Mutating a minibinder against a Synergistota universal stress protein

The surface that the binder covers on this universal stress protein from Synergistota has two main parts: a loop rich in aromatic residues, and a neighboring helix that mixes hydrophobic and charged side chains. The binder is a helical protein of 75 residues. All structures and binding effects described here, however reasonable they look, are computed predictions and not measurements.

Target sequence: MDFTEGVINMPKKMLVAVDLSKLGESVVRYGVSLSKRLDIEATFLHVIPYIWRGYEPWLPPEINQEVQEIAQKKLSYYLKKAQEQGGYQELPPHKVEILFGEPGEQIIEYAKKESMDLIVLGYKGHSALENIIVGSTASKVARYAPCSVLIYRPGHEPI

Starting binder sequence: MTLEERVFAQLMSAFRNARARYRKTDDPEERRGLKQFSRHTYKKLILIFDPELFPQLVTPEVKKELESFKEFLEE

Folding the sequences together gives this model.
């Protein structure tokens, strides 16, 4: 029972956007650590580019579900590694989501839909052009997100 | 065959088919669609099938083929 702040008694949630690269593994590890330290529920999200219809003879519709299953296995593997490397007896409460579409758009829309309080993502994706440049997904999310955005750099943890 | 092996083979085959069709057709609209399909297929191959996690699928010969896919996309 809480009478003190009816306005701020909603539990906080964060969205951890992962591109399934090696940097993505580091982002998962940081997200797990942050979830435990802040006592905040994390959703680990990966976005897969569409397999567009019109070419079904080469890629039947079932392929989308199968690709999603494999991506979920990979993300779960990163979570398991994060638990082991952090020495945790169990992972904190979390969700795993695999979506299809443009990464920036899907991250922003999911954060709006689920009322996320924080977005965490890596400073660049799998196709970094220069080491000092923030990736296009991170730039778009930082500009248009409905909440605060942490652009994570491995080895430079702010908390 | 595992799910991963089957899906990987399907994506590789789909790219090969799209590239082959692209090189046979003179229709500009079909060529653009085939390139876009190829690009999306390549992104799935690269994002999902990490060589470190799937060394039995992403062999040196496959990596060379994936490089040829990237070259096609850059044409």
């Amino acid at each position: 029972m809480d009478f003190t702040e009816g306005v701020i008694n909603m539990p906080k949630k964060m969205l951890v956007a992962v591109d399934l690269s090696k940097l993505g593994e580091s982002v998962v590890r940081y997200g797990v650590s942050l979830s435990k330290r802040l006592d905040i529920e994390a959703t680990f999200l990966h976005v897969i580019p569409y397999i567009w219809r019109g070419y079904e003879p080469w890629l039947p519709p079932e392929i989308n579900q199968e690709v999603q299953e494999i991506a979920q296995k990979k993300l779960s593997y990163y979570l398991k590694k994060a638990q082991e490397q952090g020495g945790y007896q169990e992972l904190p409460p979390h969700k795993v989501e695999i979506l299809f579409g443009e990464p920036g758009e899907q991250i922003i829309e999911y954060a709006k839909k689920e009322s996320m309080d924080l977005i965490v993502l890596g400073y660049k994706g799998h196709s970094a052009l220069e080491n000092i440049i923030v990736g296009s997904t991170a730039s778009k999310v930082a500009r248009y997100a409905p909440c605060s955005v942490l652009i994570y750099r491995p080895g430079h943890e702010p908390i | 065959m595992t799910l991963e092996e089957r899906v990987f083979a399907q994506l590789m085959s789909a790219f090969r088919n799209a590239r082959a069709r692209y090189r046979k057709t003179d229709d500009p609209e079909e060529r653009r669609g085939l390139k876009q399909f190829s690009r999306h297929t390549y992104k799935k191959l690269i994002l999902i099938f990490d060589p470190e996690l799937f060394p039995q699928l992403v062999t040196p010969e496959v990596k060379k083929e994936l490089e040829s896919f990237k070259e096609f996309l850059e044409e």

At the outset, the binder's first helix runs from target E66 and I70 to the loop residues W58 and L59. Its second helix follows that loop toward target Y50, and the binder loop after it reaches target K74 and Y77. Every mutation is in the binder, and each design is compared with the parent sequence, the best one found up to that point.

Design 1. In E4->R/L11->I/E30->R/F37->L, the original E4 rests on target I70 and forms a salt bridge with target K73. L11 touches target L59, E30 grazes target Y55, and F37 lies against target Y55, W58 and L59. The design underperforms badly in silico. No reliable pose emerges, so the cause is uncertain, though reversing the charge beside target K73 and removing an aromatic ring are both suspects.

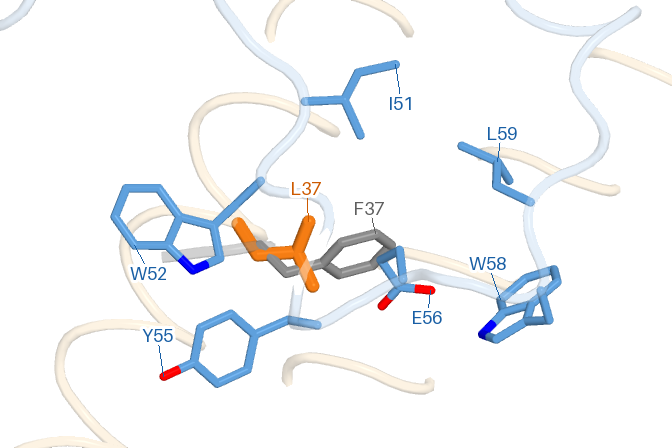
Binder F37->L near target Y55, W58 and L59, with the old side chain in gray, the new one in orange and target residues in blue. Each close-up shows one of several predicted models, with close polar atoms joined by dashes; the text follows the consensus of the predictions, so the two can differ.

Design 2. K44->S shortens a lysine that lies along target I48 and Y50 and hydrogen-bonds to the backbone of target P49 and Y50. The calculation favors the change, and this becomes the parent sequence. Serine gives up those contacts and touches target W52, while binder V7 loses target I63. The smaller side chain may leave room for the tryptophan, which now also meets binder L11 and F37.

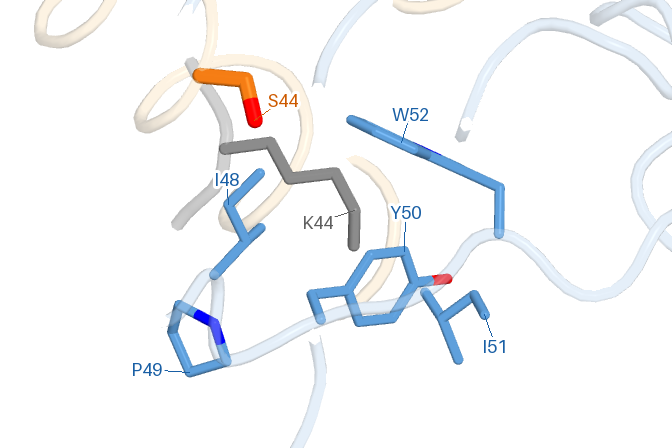
Binder K44->S beside target I48, Y50 and W52.

Design 3. E4->L/A14->R/F37->Y/I46->P alters the partner of target K73, an alanine against target L59, and the phenylalanine among target W52, E56, W58 and L59. I46 has no lasting target contact. The result scores far below the parent sequence and cannot be placed with confidence. Proline may disrupt the second helix and arginine may crowd target L59, but the effects cannot be separated.

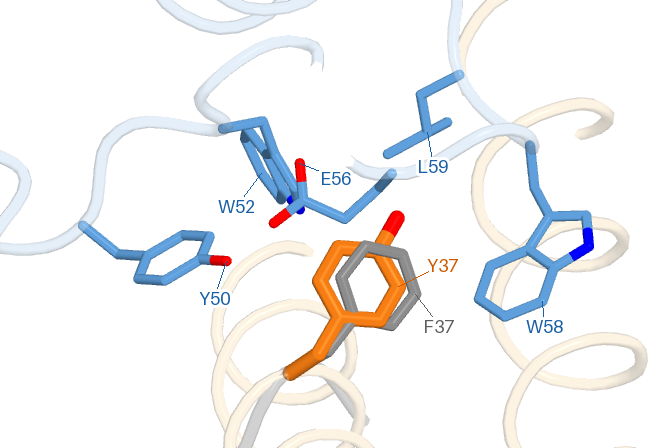
Binder F37->Y, laid onto the parent's pose, with target W52, E56, W58 and L59.

Design 4. The single mutation E4->K reverses the charge of the residue that touches target I70 and pairs with target K73. It comes out far behind in the prediction. Lysine still reaches target I70, but puts a positive charge next to target K73, and binder L3 slips off target E69 and I70. Trading attraction for repulsion probably loosens this end of the helix.

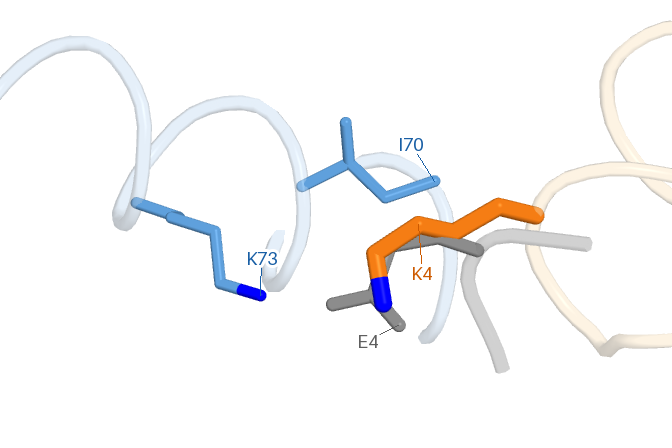
Binder E4->K next to target I70 and K73.

Design 5. E4->K/F37->Y/D50->R changes two acidic residues, E4 paired with target K73 and D50 paired with target K74, along with the ring that sits among target W52, W58 and L59. The calculation strongly disfavors the combination and finds no dependable pose. Both target lysines would now face positive charges. Since E4->K is costly alone, little can be concluded about the other two mutations.

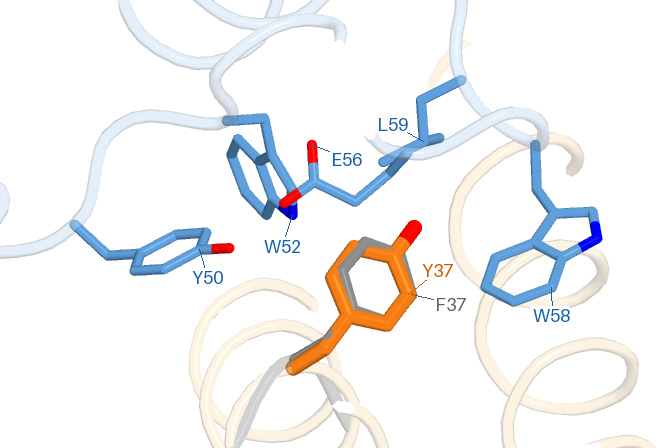
Binder F37->Y, superimposed on the parent's pose, near target W52, W58 and L59.

Design 6. Before E4->Q/H40->F/L47->I/D50->G, the two acidic residues bridge to target K73 and K74, and H40 touches target Y50. L47 contacts target S21 and hydrogen-bonds through its backbone to target K74. This design scores below the parent sequence. F40 keeps target Y50, and I47 keeps the backbone bond but loses target S21. Q4 still meets target I70, while G50 only brushes target K74. The loss of both salt bridges is a likely contributor.

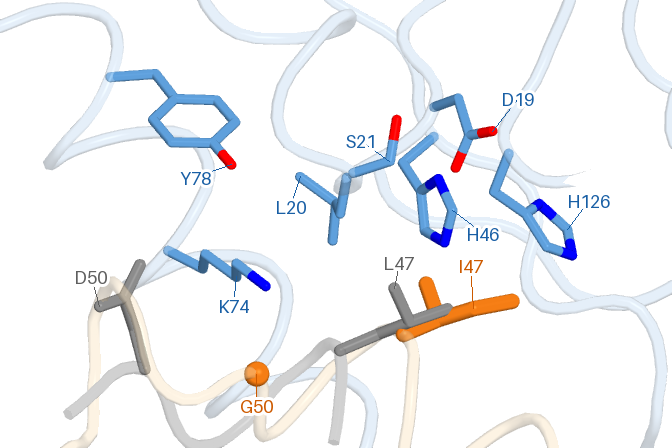
Binder L47->I and D50->G with target L20, S21, K74 and Y78.

Design 7. V7->M/A14->L/E52->T replaces a valine against target E66 and I70, the alanine against target L59, and a glutamate paired with target K81. It underperforms by a wide margin in silico, with no trustworthy pose. Larger side chains at positions 7 and 14 might hold the first helix away from the target, and threonine cannot supply the salt bridge.

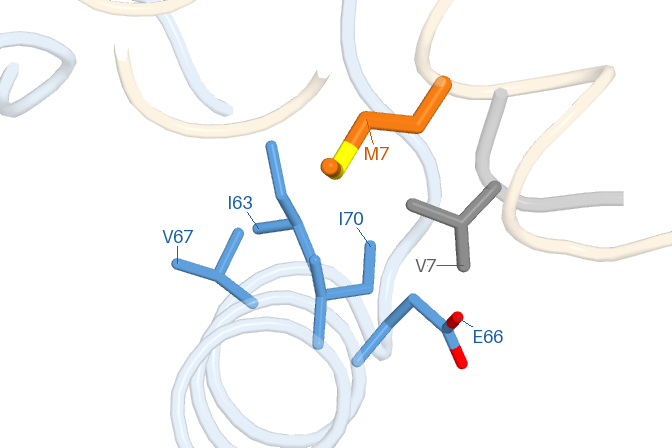
Binder V7->M facing target I63, E66, V67 and I70.

Design 8. In E4->Q/L11->Y/F49->T/E52->S, the outgoing glutamates pair with target K73 and K81, L11 touches target W52, L59 and I63, and F49 touches target I70. The design comes out behind in the prediction. The binder shifts: Y11 gains target V67, but both it and F37 lose target W52. T49 has no stable contact, and Q4 and S52 only skim the target. The new packing apparently fails to make up for the lost contacts and charge pairs.

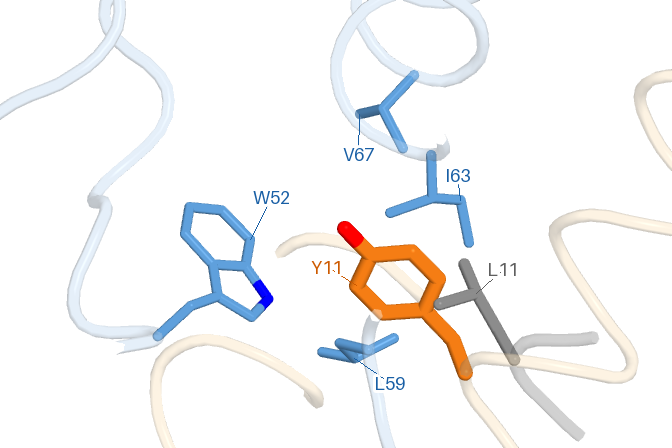
Binder L11->Y among target W52, L59, I63 and V67.

Design 9. V7->W/R21->E/H40->W/I48->V involves residues all along the interface. V7 meets target E66 and I70, R21 lies on target W58, H40 touches target Y50, and binder I48 contacts target I70 and A71. The variant scores far below the parent sequence, and its placement is unresolved. Two added tryptophans may be too bulky, although no single mutation can be blamed.

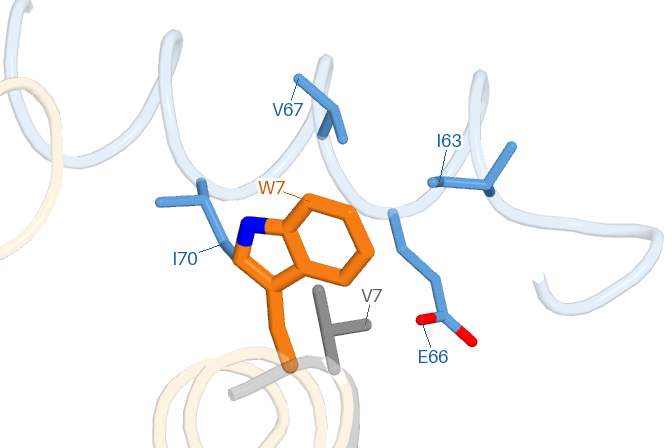
Binder V7->W beside target I63, E66 and I70.

Design 10. K43->Y/L53->F/K64->E exchanges two lysines that have no steady target contact in the parent sequence, plus a leucine on target K74 and Y77. It outperforms the parent sequence in silico, and all three mutations are carried forward. Y43 packs against target P49 and Y50 and hydrogen-bonds to target H46. F53 adds target K73, while E64 makes no lasting contact. Binder S44 trades target W52 for a hydrogen bond to target Y50. Tyrosine, offering both a flat ring and a hydroxyl, plausibly supplies much of the gain, but it is not tested alone.

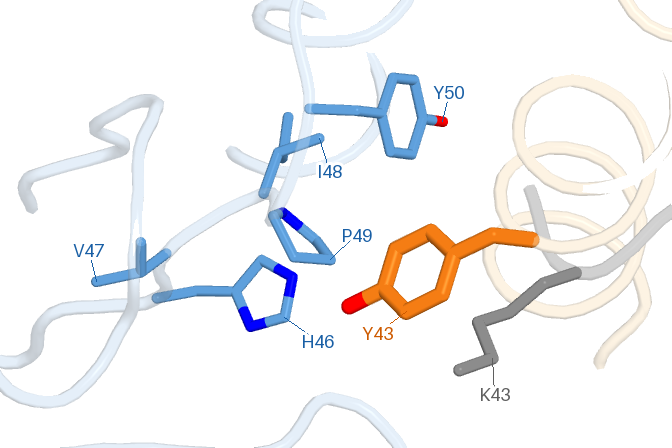
Binder Y43 from K43->Y, shown with the old lysine and target H46, P49 and Y50.

Design 11. L3->V trims a leucine near the binder's N-terminus that touches target E66 and I70. The prediction puts it about level with the parent sequence, which is retained. Valine makes no steady contact, suggesting that packing at this edge of the interface contributes little.

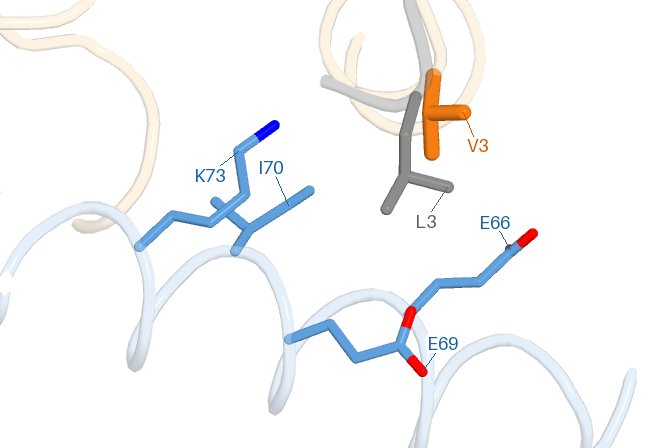
Binder L3->V near target E66, E69 and I70.

Design 12. A14->E puts a longer, charged side chain where alanine meets target L59. The mutation is heavily disfavored by the calculation. Glutamate hardly touches target W58 or L59, binder N17 and R21 lose target W58, and binder F37 loses target W52. A small residue here probably lets the helix lie close to the hydrophobic loop, which offers a carboxylate little compensation for shedding water.

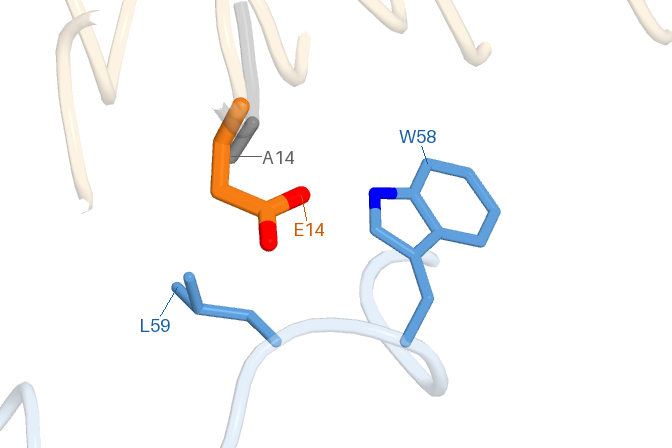
Binder A14->E opposite target W58 and L59.

Design 13. D26->S/H40->Q/T41->V/F53->L restores leucine where phenylalanine touches target K73, K74 and Y77. H40 contacts target Y50 and W52, T41 contacts target W52, and D26 has no regular partner. The design comes out ahead in the prediction and becomes the parent sequence. Q40 keeps both aromatic contacts and adds a hydrogen bond to target W52, on which V41 also packs. S26 remains uninvolved, L53 gives up target K73, and binder L11 loses target L59. Better polar and nonpolar complementarity around the tryptophan may explain the gain, though the credit cannot be divided.

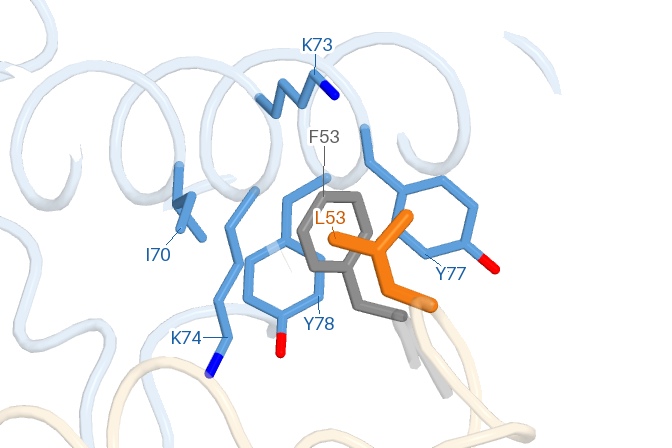
Binder F53->L with target K73, K74 and Y77.

Design 14. L11->M swaps a branched side chain, packed on target W52 and I63, for a more flexible one. It scores below the parent sequence. Methionine makes only glancing contacts with target W52, L59, I63 and V67, and binder Q40 loses its hydrogen bond to target W52. Leucine's shape seems to suit this hydrophobic patch better.

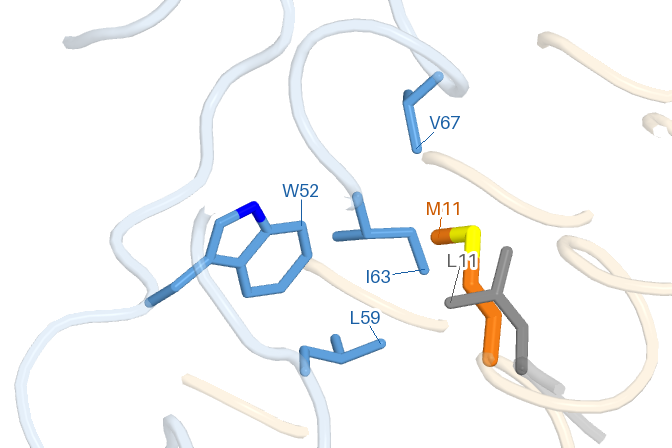
Binder L11->M surrounded by target W52, L59, I63 and V67.

Design 15. L3->M/V7->R/R21->L/Q40->R changes two residues against target E66 and I70, the arginine on target W58, and the glutamine bonded to target W52. The calculation strongly disfavors it. In a shifted pose, R7 forms a salt bridge with target E66, and R40 hydrogen-bonds to target N64 and the backbone of target P49. However, M3 and L21 make little or no contact, and binder E4 and R6 lose their salt bridges. The new polar bonds appear to come at the expense of the original fit.

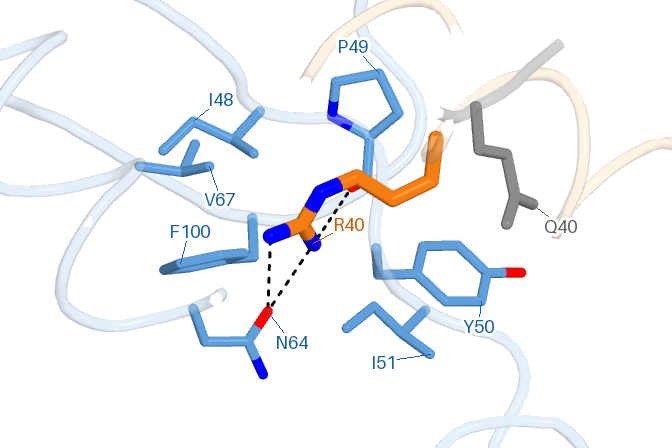
Binder Q40->R near target I48, P49, I51 and N64.

Design 16. With E4->K/F37->S/L47->Y, the residues replaced are the partner of target K73, the ring among target W52, W58 and L59, and a leucine that touches target L20 and bonds through its backbone to target K74. The design falls far behind in the prediction and yields no convincing pose. E4->K could account for this by itself, and serine would probably leave a gap in the aromatic cluster.

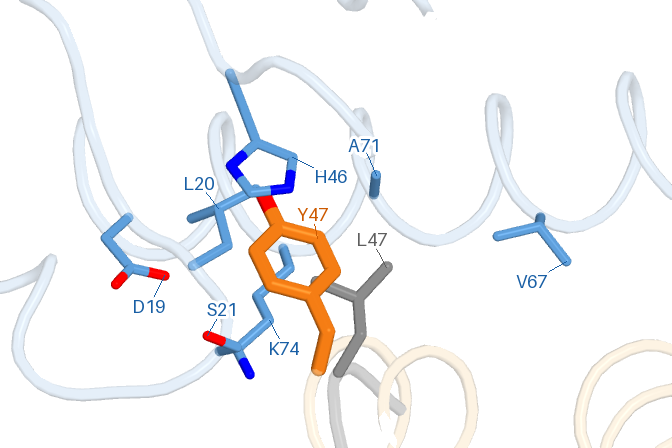
Binder L47->Y, laid onto the parent's pose, with target L20, S21 and K74.

Design 17. R19->M/Q40->E/L53->F/K63->I alters two residues without steady target contacts, R19 and K63, as well as Q40 on target Y50 and W52 and L53 on target K74 and Y77. It underperforms severely in silico. E40 loses target W52 and bonds to the backbone of target I51, while binder Y43 loses its hydrogen bond to target H46. F53 keeps the leucine's partners, and M19 and I63 stay out of contact. Because F53 was tolerated earlier, the new charge at position 40 is the likelier cause, though this is not isolated.

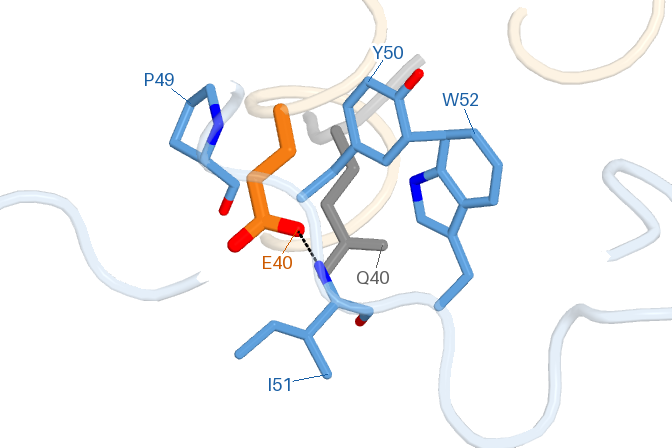
Binder Q40->E beside target Y50, I51 and W52.

The best sequence overall is design 13, which carries D26->S/H40->Q/T41->V/K43->Y/K44->S/K64->E relative to the start. It scores far above the starting binder in the prediction, and its modelled interface is confident.

Final binder sequence: MTLEERVFAQLMSAFRNARARYRKTSDPEERRGLKQFSRQVYYSLILIFDPELFPQLVTPEVKEELESFKEFLEE

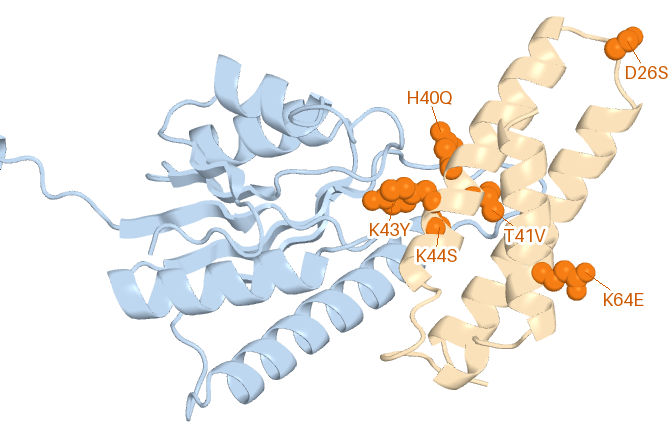
The whole final complex, with the target in pale blue, the binder in pale orange and side chains that differ from the start as orange spheres.

Against this target, the predictions favor a close, largely hydrophobic fit to the loop bearing target W52, W58 and L59. On the binder, that means a small alanine at position 14, leucine at 11 and probably phenylalanine at 37, although the last is only ever changed alongside other residues. Near target Y50 and W52, serine is favored over lysine at binder position 44. Neutral glutamine at 40, valine at 41 and a tyrosine at 43 that reaches target H46 all arrive in favored combinations.

Along the target helix, the predictions favor acidic binder residues facing the lysines: most clearly E4 opposite target K73, and more tentatively D50 and E52 opposite target K74 and K81. Binder V7 and I48 cover target I70 with nonpolar side chains, while position 3 tolerates a shorter one. The calculations argue against a positive charge at binder position 4, glutamate at 14 and methionine at 11. With less certainty, they also argue against bulk at 7 or 14 and a charge of either sign at 40.